The target is SlyA, a transcriptional regulator from Bacillota.

Target sequence: MEEKVLIGFLIKQIHIAFETRCHKNLQRYNLTPSQMDVLLYLKKHEEDTLTQRDLETGLTLKNPTVTGLLNRLEEKGFITREQNLNDKRSKFIKMTDKSERVLEDAYLYIQELDAKMLNGISEEEQEQLFKHIYKILDNLK

Starting minibinder sequence: SLMFAIERLERRMGTPEDRGRFAVLARRLVRWVPENGLTGLPARENVRRFRQADPAFDALLRAN

In silico complex, binder last:
């Protein structure tokens, strides 16, 4: 049986390889991928005041799951919880300086990995590569 | 952060051609910031300075 090379299969293989390296790198910070997802969500909305319910909704996760993630993140010094003066039954979730430094380091790692992935591809060839990828994305809309 | 600023700017690009060009120029911006000792400035300020430093980046943003 001849094997068919499909662009979607190749894209999946690339994504898995990238994700695997990123997840392995998180071990340096004593973070799981789910814990990192919480930190990334907090960073994305850093100008907002977020509660646990906002995280449950935004990450599409159930209360016990988010509770466990927040407890572990707080124990590790990545977040704090502050009293909500307008609703005593909820607390605001804030990132710590430790979290900010970890996100900066993780971003640098991702940049280095991205450069490695494009190694040996000229800047002109990269521009065409990105153009074609965006066209593929547009075709799936 | 610079990552999120780049993400927002990418969404402004109206064509695959412009998105492809933006991807390359955004990669230049990412390297340019630490190379020029600008790590730690707000992302908005880094973008503003890079527009002054890279005419192709500025032109692409003006067109979109």
């Amino acid at each position: 049986m001849e094997e068919k090379v499909l662009i979607g299969f190749l894209i999946k293989q690339i994504h898995i390889a990238f994700e695997t390296r990123c997840h392995k790198n998180l071990q340096r910070y004593n973070l799981t991928p789910s814990q990192m997802d919480v930190l990334l969500y907090l960073k994305k909305h850093e100008e907002d005041t977020l509660t646990q319910r906002d995280l449950e909704t935004g990450l599409t996760l159930k209360n016990p799951t988010v509770t466990g993630l927040l407890n572990r993140l707080e124990e590790k010094g990545f977040i704090t919880r502050e009293q909500n003066l307008n609703d005593k039954r909820s607390k605001f979730i804030k990132m710590t300086d430790k979290s900010e430094r970890v996100l900066e380091d993780a971003y640098l790692y991702i940049q280095e990995l991205d450069a490695k992935m494009l190694n040996g591809i000229s800047e002109e060839e990269q521009e065409q590569l990105f153009k074609h990828i965006y066209k593929i994305l547009d075709n799936l809309k | 952060s610079l990552m999120f600023a780049i993400e927002r700017l990418e969404r402004r690009m109206g064509t695959p051609e412009d998105r492809g060009r933006f991807a390359v120029l955004a990669r230049r911006l990412v390297r340019w910031v630490p190379e020029n000792g600008l790590t730690g400035l707000p992302a908005r300020e880094n973008v503003r300075r890079f527009r002054q430093a890279d005419p192709a980046f500025d032109a692409l943003l003006r067109a979109n």

However plausible they seem, all structures and binding effects here are computed predictions, not measurements.

What happens when the binder takes L to E at position 2 and A to E at position 56? Predicted binding is stronger, and this variant becomes the running best. Position 2, in the first helix, only grazes target Y107 with either side chain, and position 56, in the fourth, makes no lasting target contact. Nearby, binder S1 now rests on target Y107 and binder F4 on target L40, while binder R11 approaches the like-charged target K44. The replaced residues' own contacts do not explain the gain.

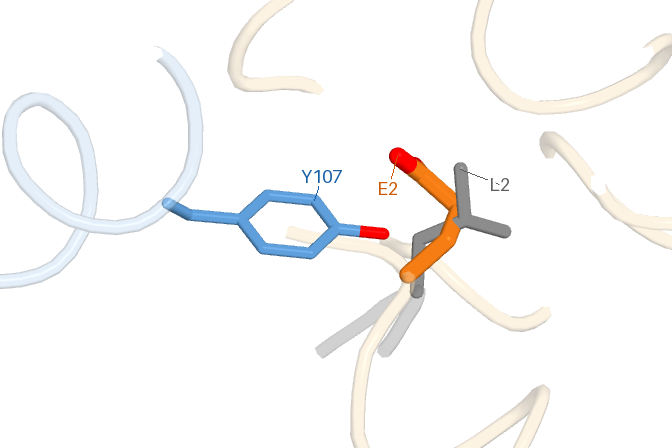
L to E at binder position 2 beside target Y107, with the old side chain in gray, the new one in orange and target residues in blue. Here and below, any dashes link polar atoms that lie close in one sampled model; a bond that most other predictions lack is treated as absent in the text.

How about R to Q at position 19 with R to M at position 21? Computed binding goes down. Both arginines sit in the binder's second helix: R19 lies against target Y134 and forms a salt bridge with target D138, while R21 forms one with target E127. The variant cannot be placed reliably on the target, perhaps because neutral side chains give up both charge pairs.

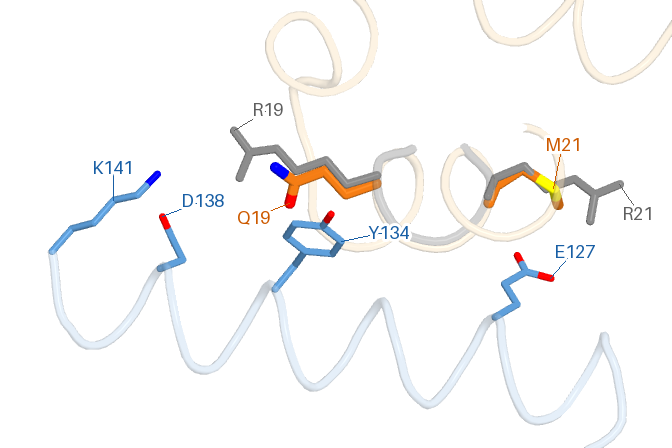
R to Q at position 19 and R to M at position 21, with target E127, Y134, D138 and K141.

What comes of S to M at position 1 and G to A at position 20? Predicted binding is essentially unchanged, so the running best stays. In the second helix, alanine's methyl group reaches target F130 and K131, which glycine hardly touched. However, methionine only skims target Y107, where serine had rested, and binder E10 stops packing against target Y134. These gains and losses may cancel.

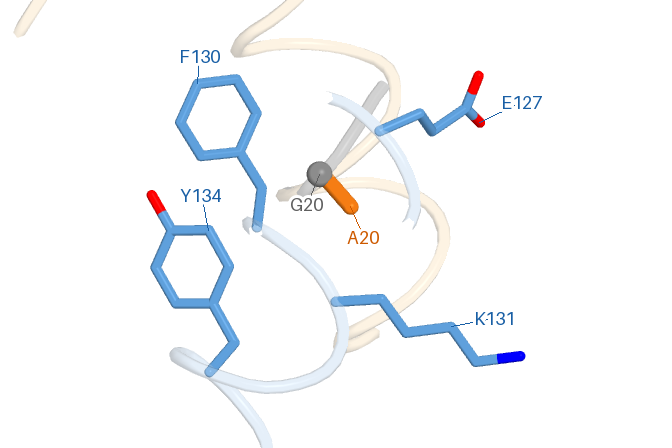
G to A at position 20, with target E127, F130, K131 and Y134.

What is the effect of E to L at position 7 and E to R at position 17? The pair is predicted to destabilize the complex. Binder E7 had formed a salt bridge with target K44, and binder E17 lay against target K131. No dependable binding arrangement emerges, but the chemistry suggests a reason: leucine cannot pair with the first lysine, and arginine would bring positive charge to the second.

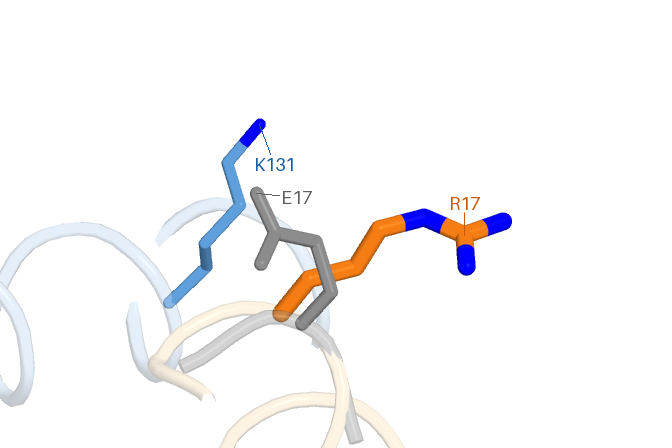
E to R at position 17, with target K131.

Where do E to I at position 10 and V to N at position 24 lead? Predicted binding is much weaker, and the binder's placement becomes uncertain. Binder E10 had hydrogen-bonded to target Y134, which an isoleucine side chain cannot do. Binder V24 had nestled against target E123, Q126 and E127, and polar asparagine may fit poorly along the carbon stems of those side chains.

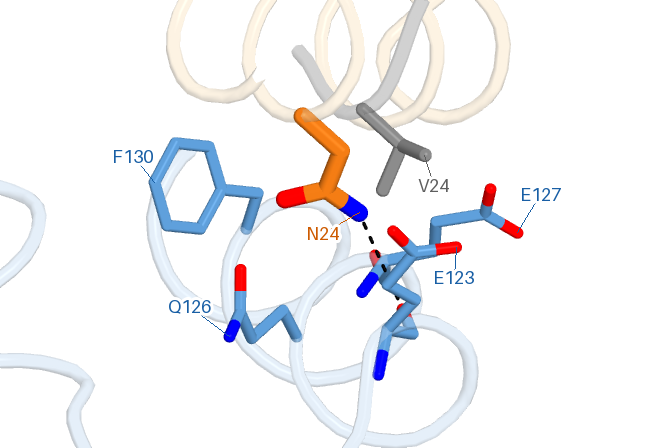
V to N at position 24, with target E123, Q126, E127 and F130.

How does the binder fare with R to Y at position 21 and A to P at position 23? Computed binding goes down sharply, with no trustworthy model of the complex. Tyrosine cannot reproduce binder R21's salt bridge to target E127. Binder A23 had sat against target F130, and proline, lacking a backbone NH, could distort the second helix just where it meets that ring.

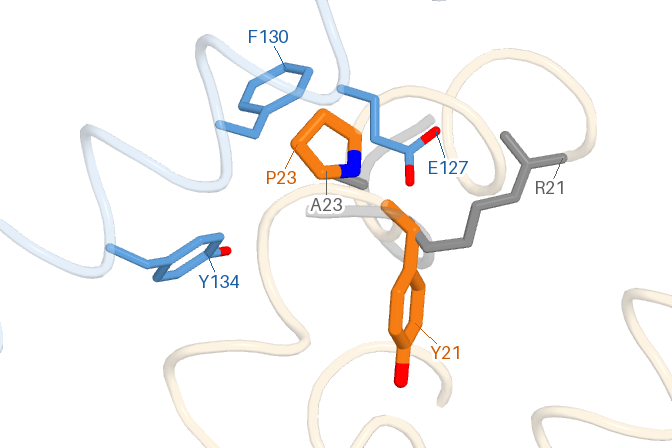
R to Y at position 21 and A to P at position 23, laid onto the earlier design's pose, with target E127, F130 and Y134.

What follows from P to V at position 16 and T to S at position 39? These replacements are predicted to stabilize the complex, and both carry forward. Early in the second helix, proline touched target Y134, whereas valine also reaches target K131 and K135. Loop position 39 has no persistent target contact either way, and binder F4 loses touch with target L40. Valine's broader nonpolar contact is a plausible explanation, though it is not tested alone.

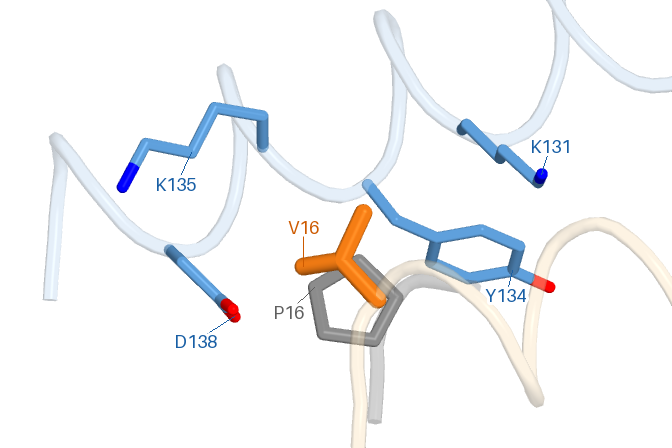
P to V at position 16, with target K131, Y134, K135 and D138.

What about R to L at position 19 and V to T at position 24? Predicted binding is weaker. Leucine still lies against target Y134 but gives up the salt bridge to target D138. Threonine keeps valine's contact with target E127 and loses the one with target E123. Binder V16 now touches target D138, while binder R21 no longer packs against target E127. Similar shape may not make up for lost charge at position 19 or added polarity at 24.

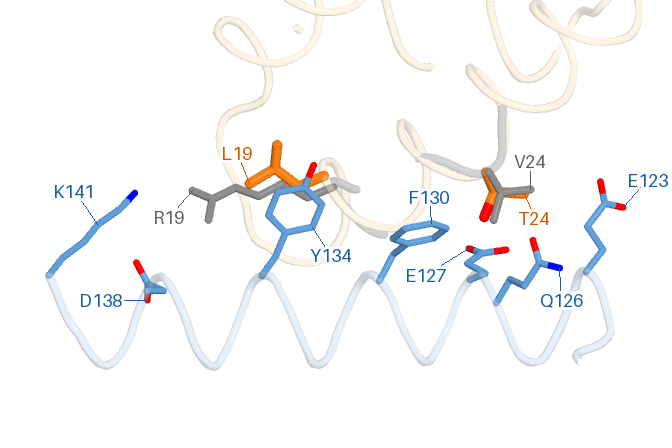
V to T at position 24 and R to L at position 19, with target E123, Q126, E127, F130, Y134, D138 and K141.

How do R to Y at position 19 and R to A at position 44 play out? Computed binding goes down steeply. Tyrosine keeps the contact with target Y134, but the bridge to target D138 is again missing. Binder position 44, in the third helix, makes no regular target contact. Binder F4 gains packing against target Y107 as binder S1 loses it, and binder E10's packing against target Y134 goes too. The missing charge pair may be part of the cost.

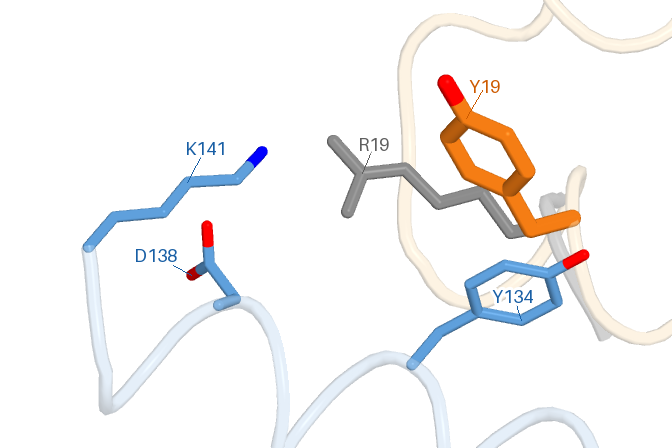
R to Y at position 19, with target Y134, D138 and K141.

What does G to A at position 20 do alongside P to R at position 34? Computed binding goes up, making this the running best. Alanine again meets target F130 and K131. At the far end of the second helix, where proline made no sustained contact, arginine reaches target L108 and forms a salt bridge with target E112. Binder V16 lets go of target K135. Since alanine brought no net gain with a different partner, arginine may contribute, but neither replacement is isolated.

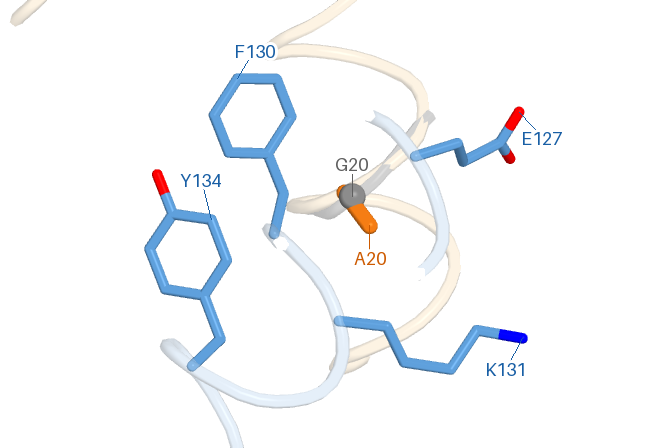
G to A at position 20, with target E127, F130, K131 and Y134.

What results from E to W at position 7 and A to I at position 20? Predicted binding is far weaker. Tryptophan merely brushes target K44, ending the salt bridge. Isoleucine adds target E127 and Y134 to alanine's contacts, but the binder shifts: its S1 leaves target Y107, its F4 leaves target K44, and its E10 loses the hydrogen bond to target Y134. The extra contacts could reflect crowding in a space suited to a small residue.

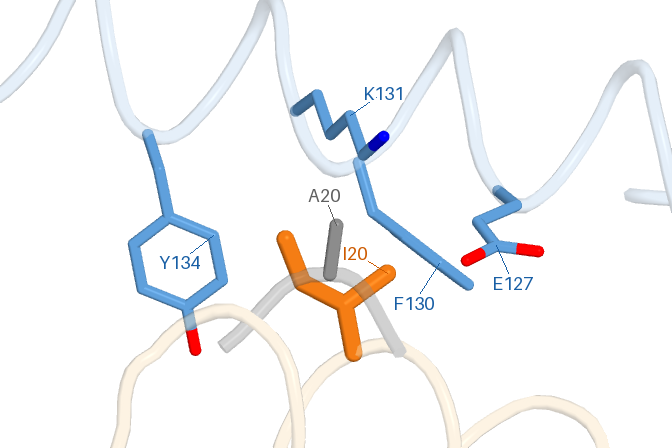
A to I at position 20, with target E127, F130, K131 and Y134.

And R to F at position 27 with R to E at position 44? This variant is predicted to destabilize the complex. Binder R27, in the second helix, had used its long stem against target L118 and F130, and its charged tip for a salt bridge to target D114 and a hydrogen bond to target Q126. Phenylalanine only glances off target A115, which likely explains much of the loss. Binder position 44 still has no steady contact, and binder R34 slips off target L108.

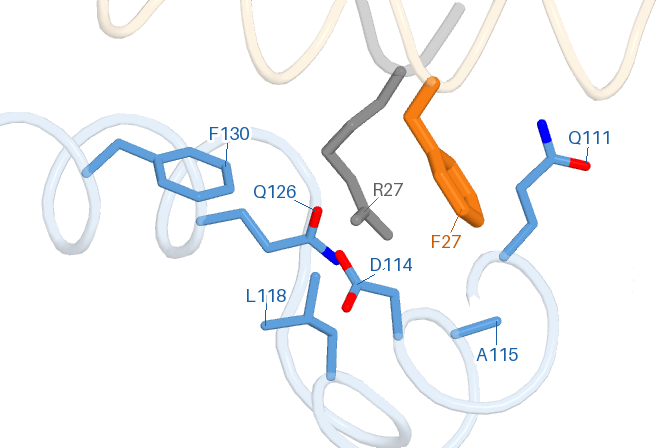
R to F at position 27, with target Q111, D114, A115, L118, Q126 and F130.

What happens with R to M at position 19 and R to Y at position 27? Computed binding goes down a long way, and the model cannot settle on a placement. The salt bridges to target D138 and D114 both require positive charges that are now absent. Methionine's flexible chain and tyrosine's hydroxyl seem to be poor stand-ins.

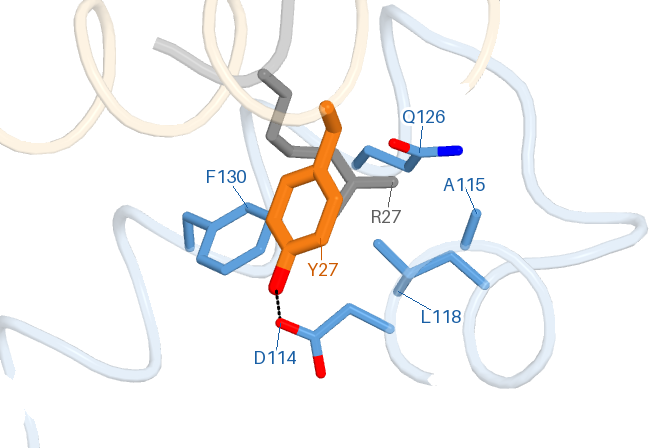
R to Y at position 27, with target D114, A115, L118, Q126 and F130.

How does the complex respond to F to L at position 4 and R to D at position 19? Predicted binding is much weaker. In the first helix, phenylalanine covered target L40, K43 and K44, while the smaller leucine touches K43 and Y107. Aspartate keeps contact with target Y134 but probably repels target D138, which now pairs with binder R12. Binder M3 gains target Q111, yet binder S1, E7 and E10 lose their links to target Y107, K44 and Y134, respectively.

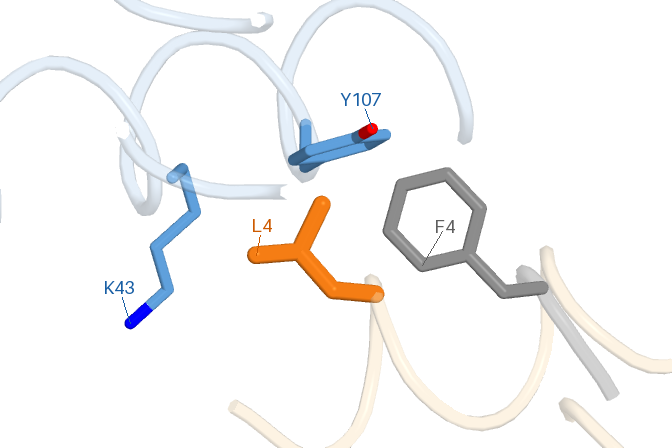
F to L at position 4, with the old binder laid onto the new pose and target K43 and Y107 drawn.

What comes of V to N at position 30 and D to N at position 54? The replacements are predicted to stabilize the complex and join the running best. Late in the second helix, valine touched target Q111. Asparagine keeps that contact and also packs against and hydrogen-bonds to target Y107, so an amide seems well matched to these polar neighbors. Loop position 54 makes no consistent target contact, though an indirect effect remains possible. The gain comes despite binder R34 losing its salt bridge to target E112.

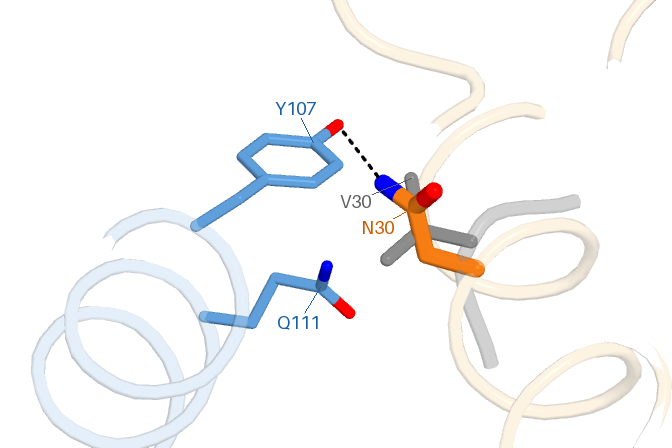
V to N at position 30, with target Y107 and Q111.

What is the result of E to H at position 10 and R to P at position 11? Computed binding goes down markedly. Histidine preserves the hydrogen bond to target Y134 and adds packing, while proline removes a positive charge near target K44. Yet binder F4 loses target L40, K43 and K44 altogether. Proline may disturb the first helix and pull that ring away, so this says little about histidine alone.

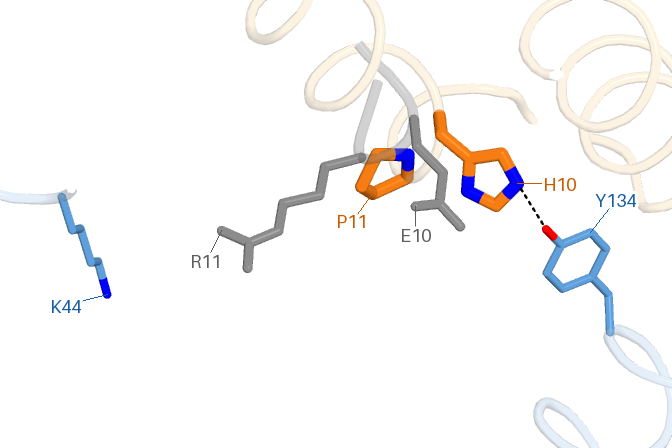
E to H at position 10 and R to P at position 11, with target K44 and Y134.

How about R to E at position 11 and E to L at position 17? Predicted binding is far weaker. The new glutamate forms no lasting contact, even with target K44, and binder E7 loses its bridge to that lysine. Leucine abandons E17's packing and salt bridge with target K131 and just grazes target E127. Binder S1 and F4 also lose target Y107 and L40, respectively. These losses apparently outweigh new contacts from binder V24 to target Q126 and binder R31 to target E123.

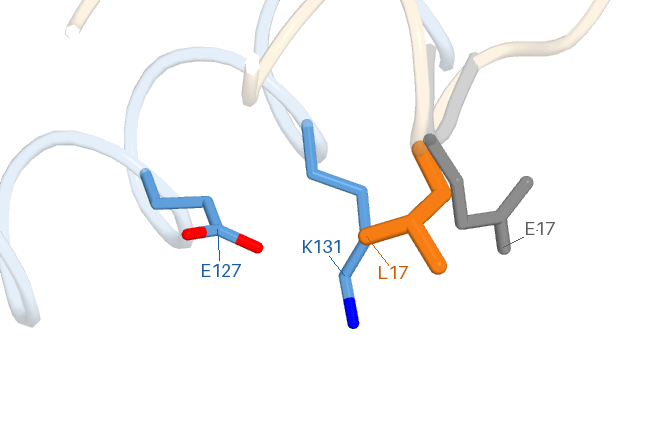
E to L at position 17, with target E127 and K131.

Where do R to F at position 19 and V to K at position 24 leave the binder? They are predicted to destabilize the complex severely, and no reliable arrangement is found. Phenylalanine cannot form a salt bridge with target D138. Binder V24 had fitted against target E123, E127 and F130; lysine might seem suited to the two acids, but the spot may call for compact nonpolar packing instead.

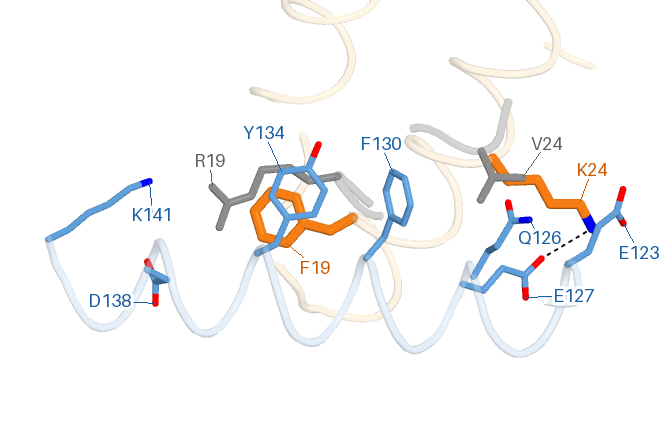
R to F at position 19 and V to K at position 24, with target E123, Q126, E127, F130, Y134, D138 and K141.

What do S to M at position 1 and E to L at position 2 bring? Computed binding goes up, and both replacements are kept. Serine touched only target Y107, whereas methionine spreads across target K43, L103 and Y107. Position 2, back to its original leucine, still only grazes Y107, and binder E17 loses its salt bridge to target K131. Methionine made no such contacts in the earlier variant, so its fit probably depends on the surrounding sequence.

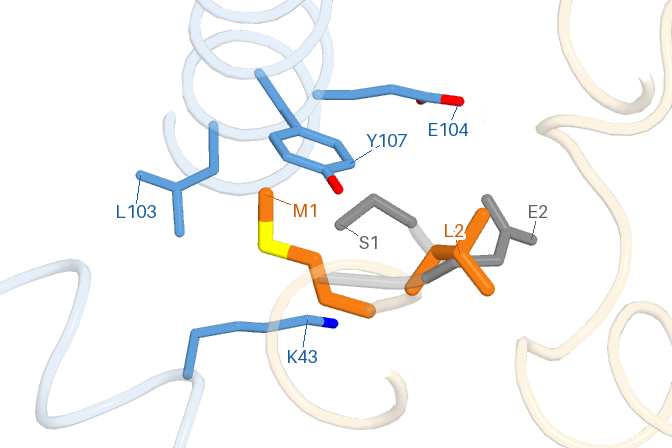
S to M at position 1 and E to L at position 2, with target K43, L103, E104 and Y107.

That variant is the best overall, with a confidently modelled interface and much stronger predicted binding than the start. It carries the new residues M1, V16, A20, N30, R34, S39, N54 and E56.

Final sequence: MLMFAIERLERRMGTVEDRARFAVLARRLNRWVRENGLSGLPARENVRRFRQANPEFDALLRAN

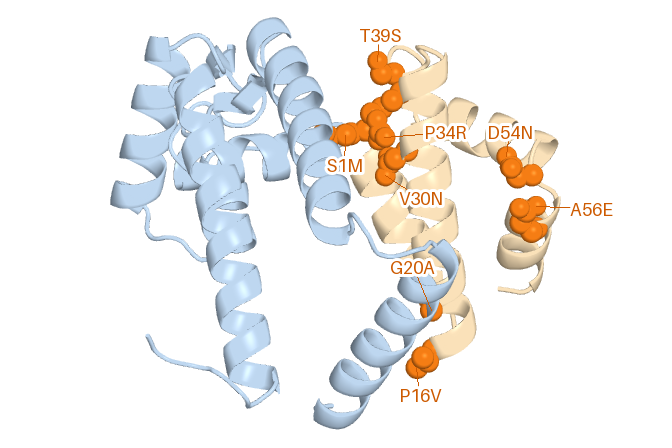
The whole final complex, with the target pale blue, the binder pale orange and side chains that differ from the start as orange spheres.

So what does SlyA want from a binder? Since replacements came in pairs, individual preferences are inferences. Around the first helix, the predictions favor nonpolar M1, M3 and F4 covering target L40, K43, K44, L103 and Y107, an acid at binder position 7 for target K44, and a hydrogen-bonding group at 10 for target Y134.

Along the second helix, they favor compact nonpolar side chains, V16, A20, A23 and V24, against the target surface around E127, F130, K131 and Y134. Binder arginines 19, 21, 27 and 28 pair with target D138, E127, D114 and E123, respectively. Binder N30 and R34 add hydrogen bonds to target Y107 and Q111.

The predictions argue against replacing arginine 19, 21 or 27, removing the acid at 7 or 17, adding bulk at 20, putting a polar residue at 24, or placing proline within either contacting helix.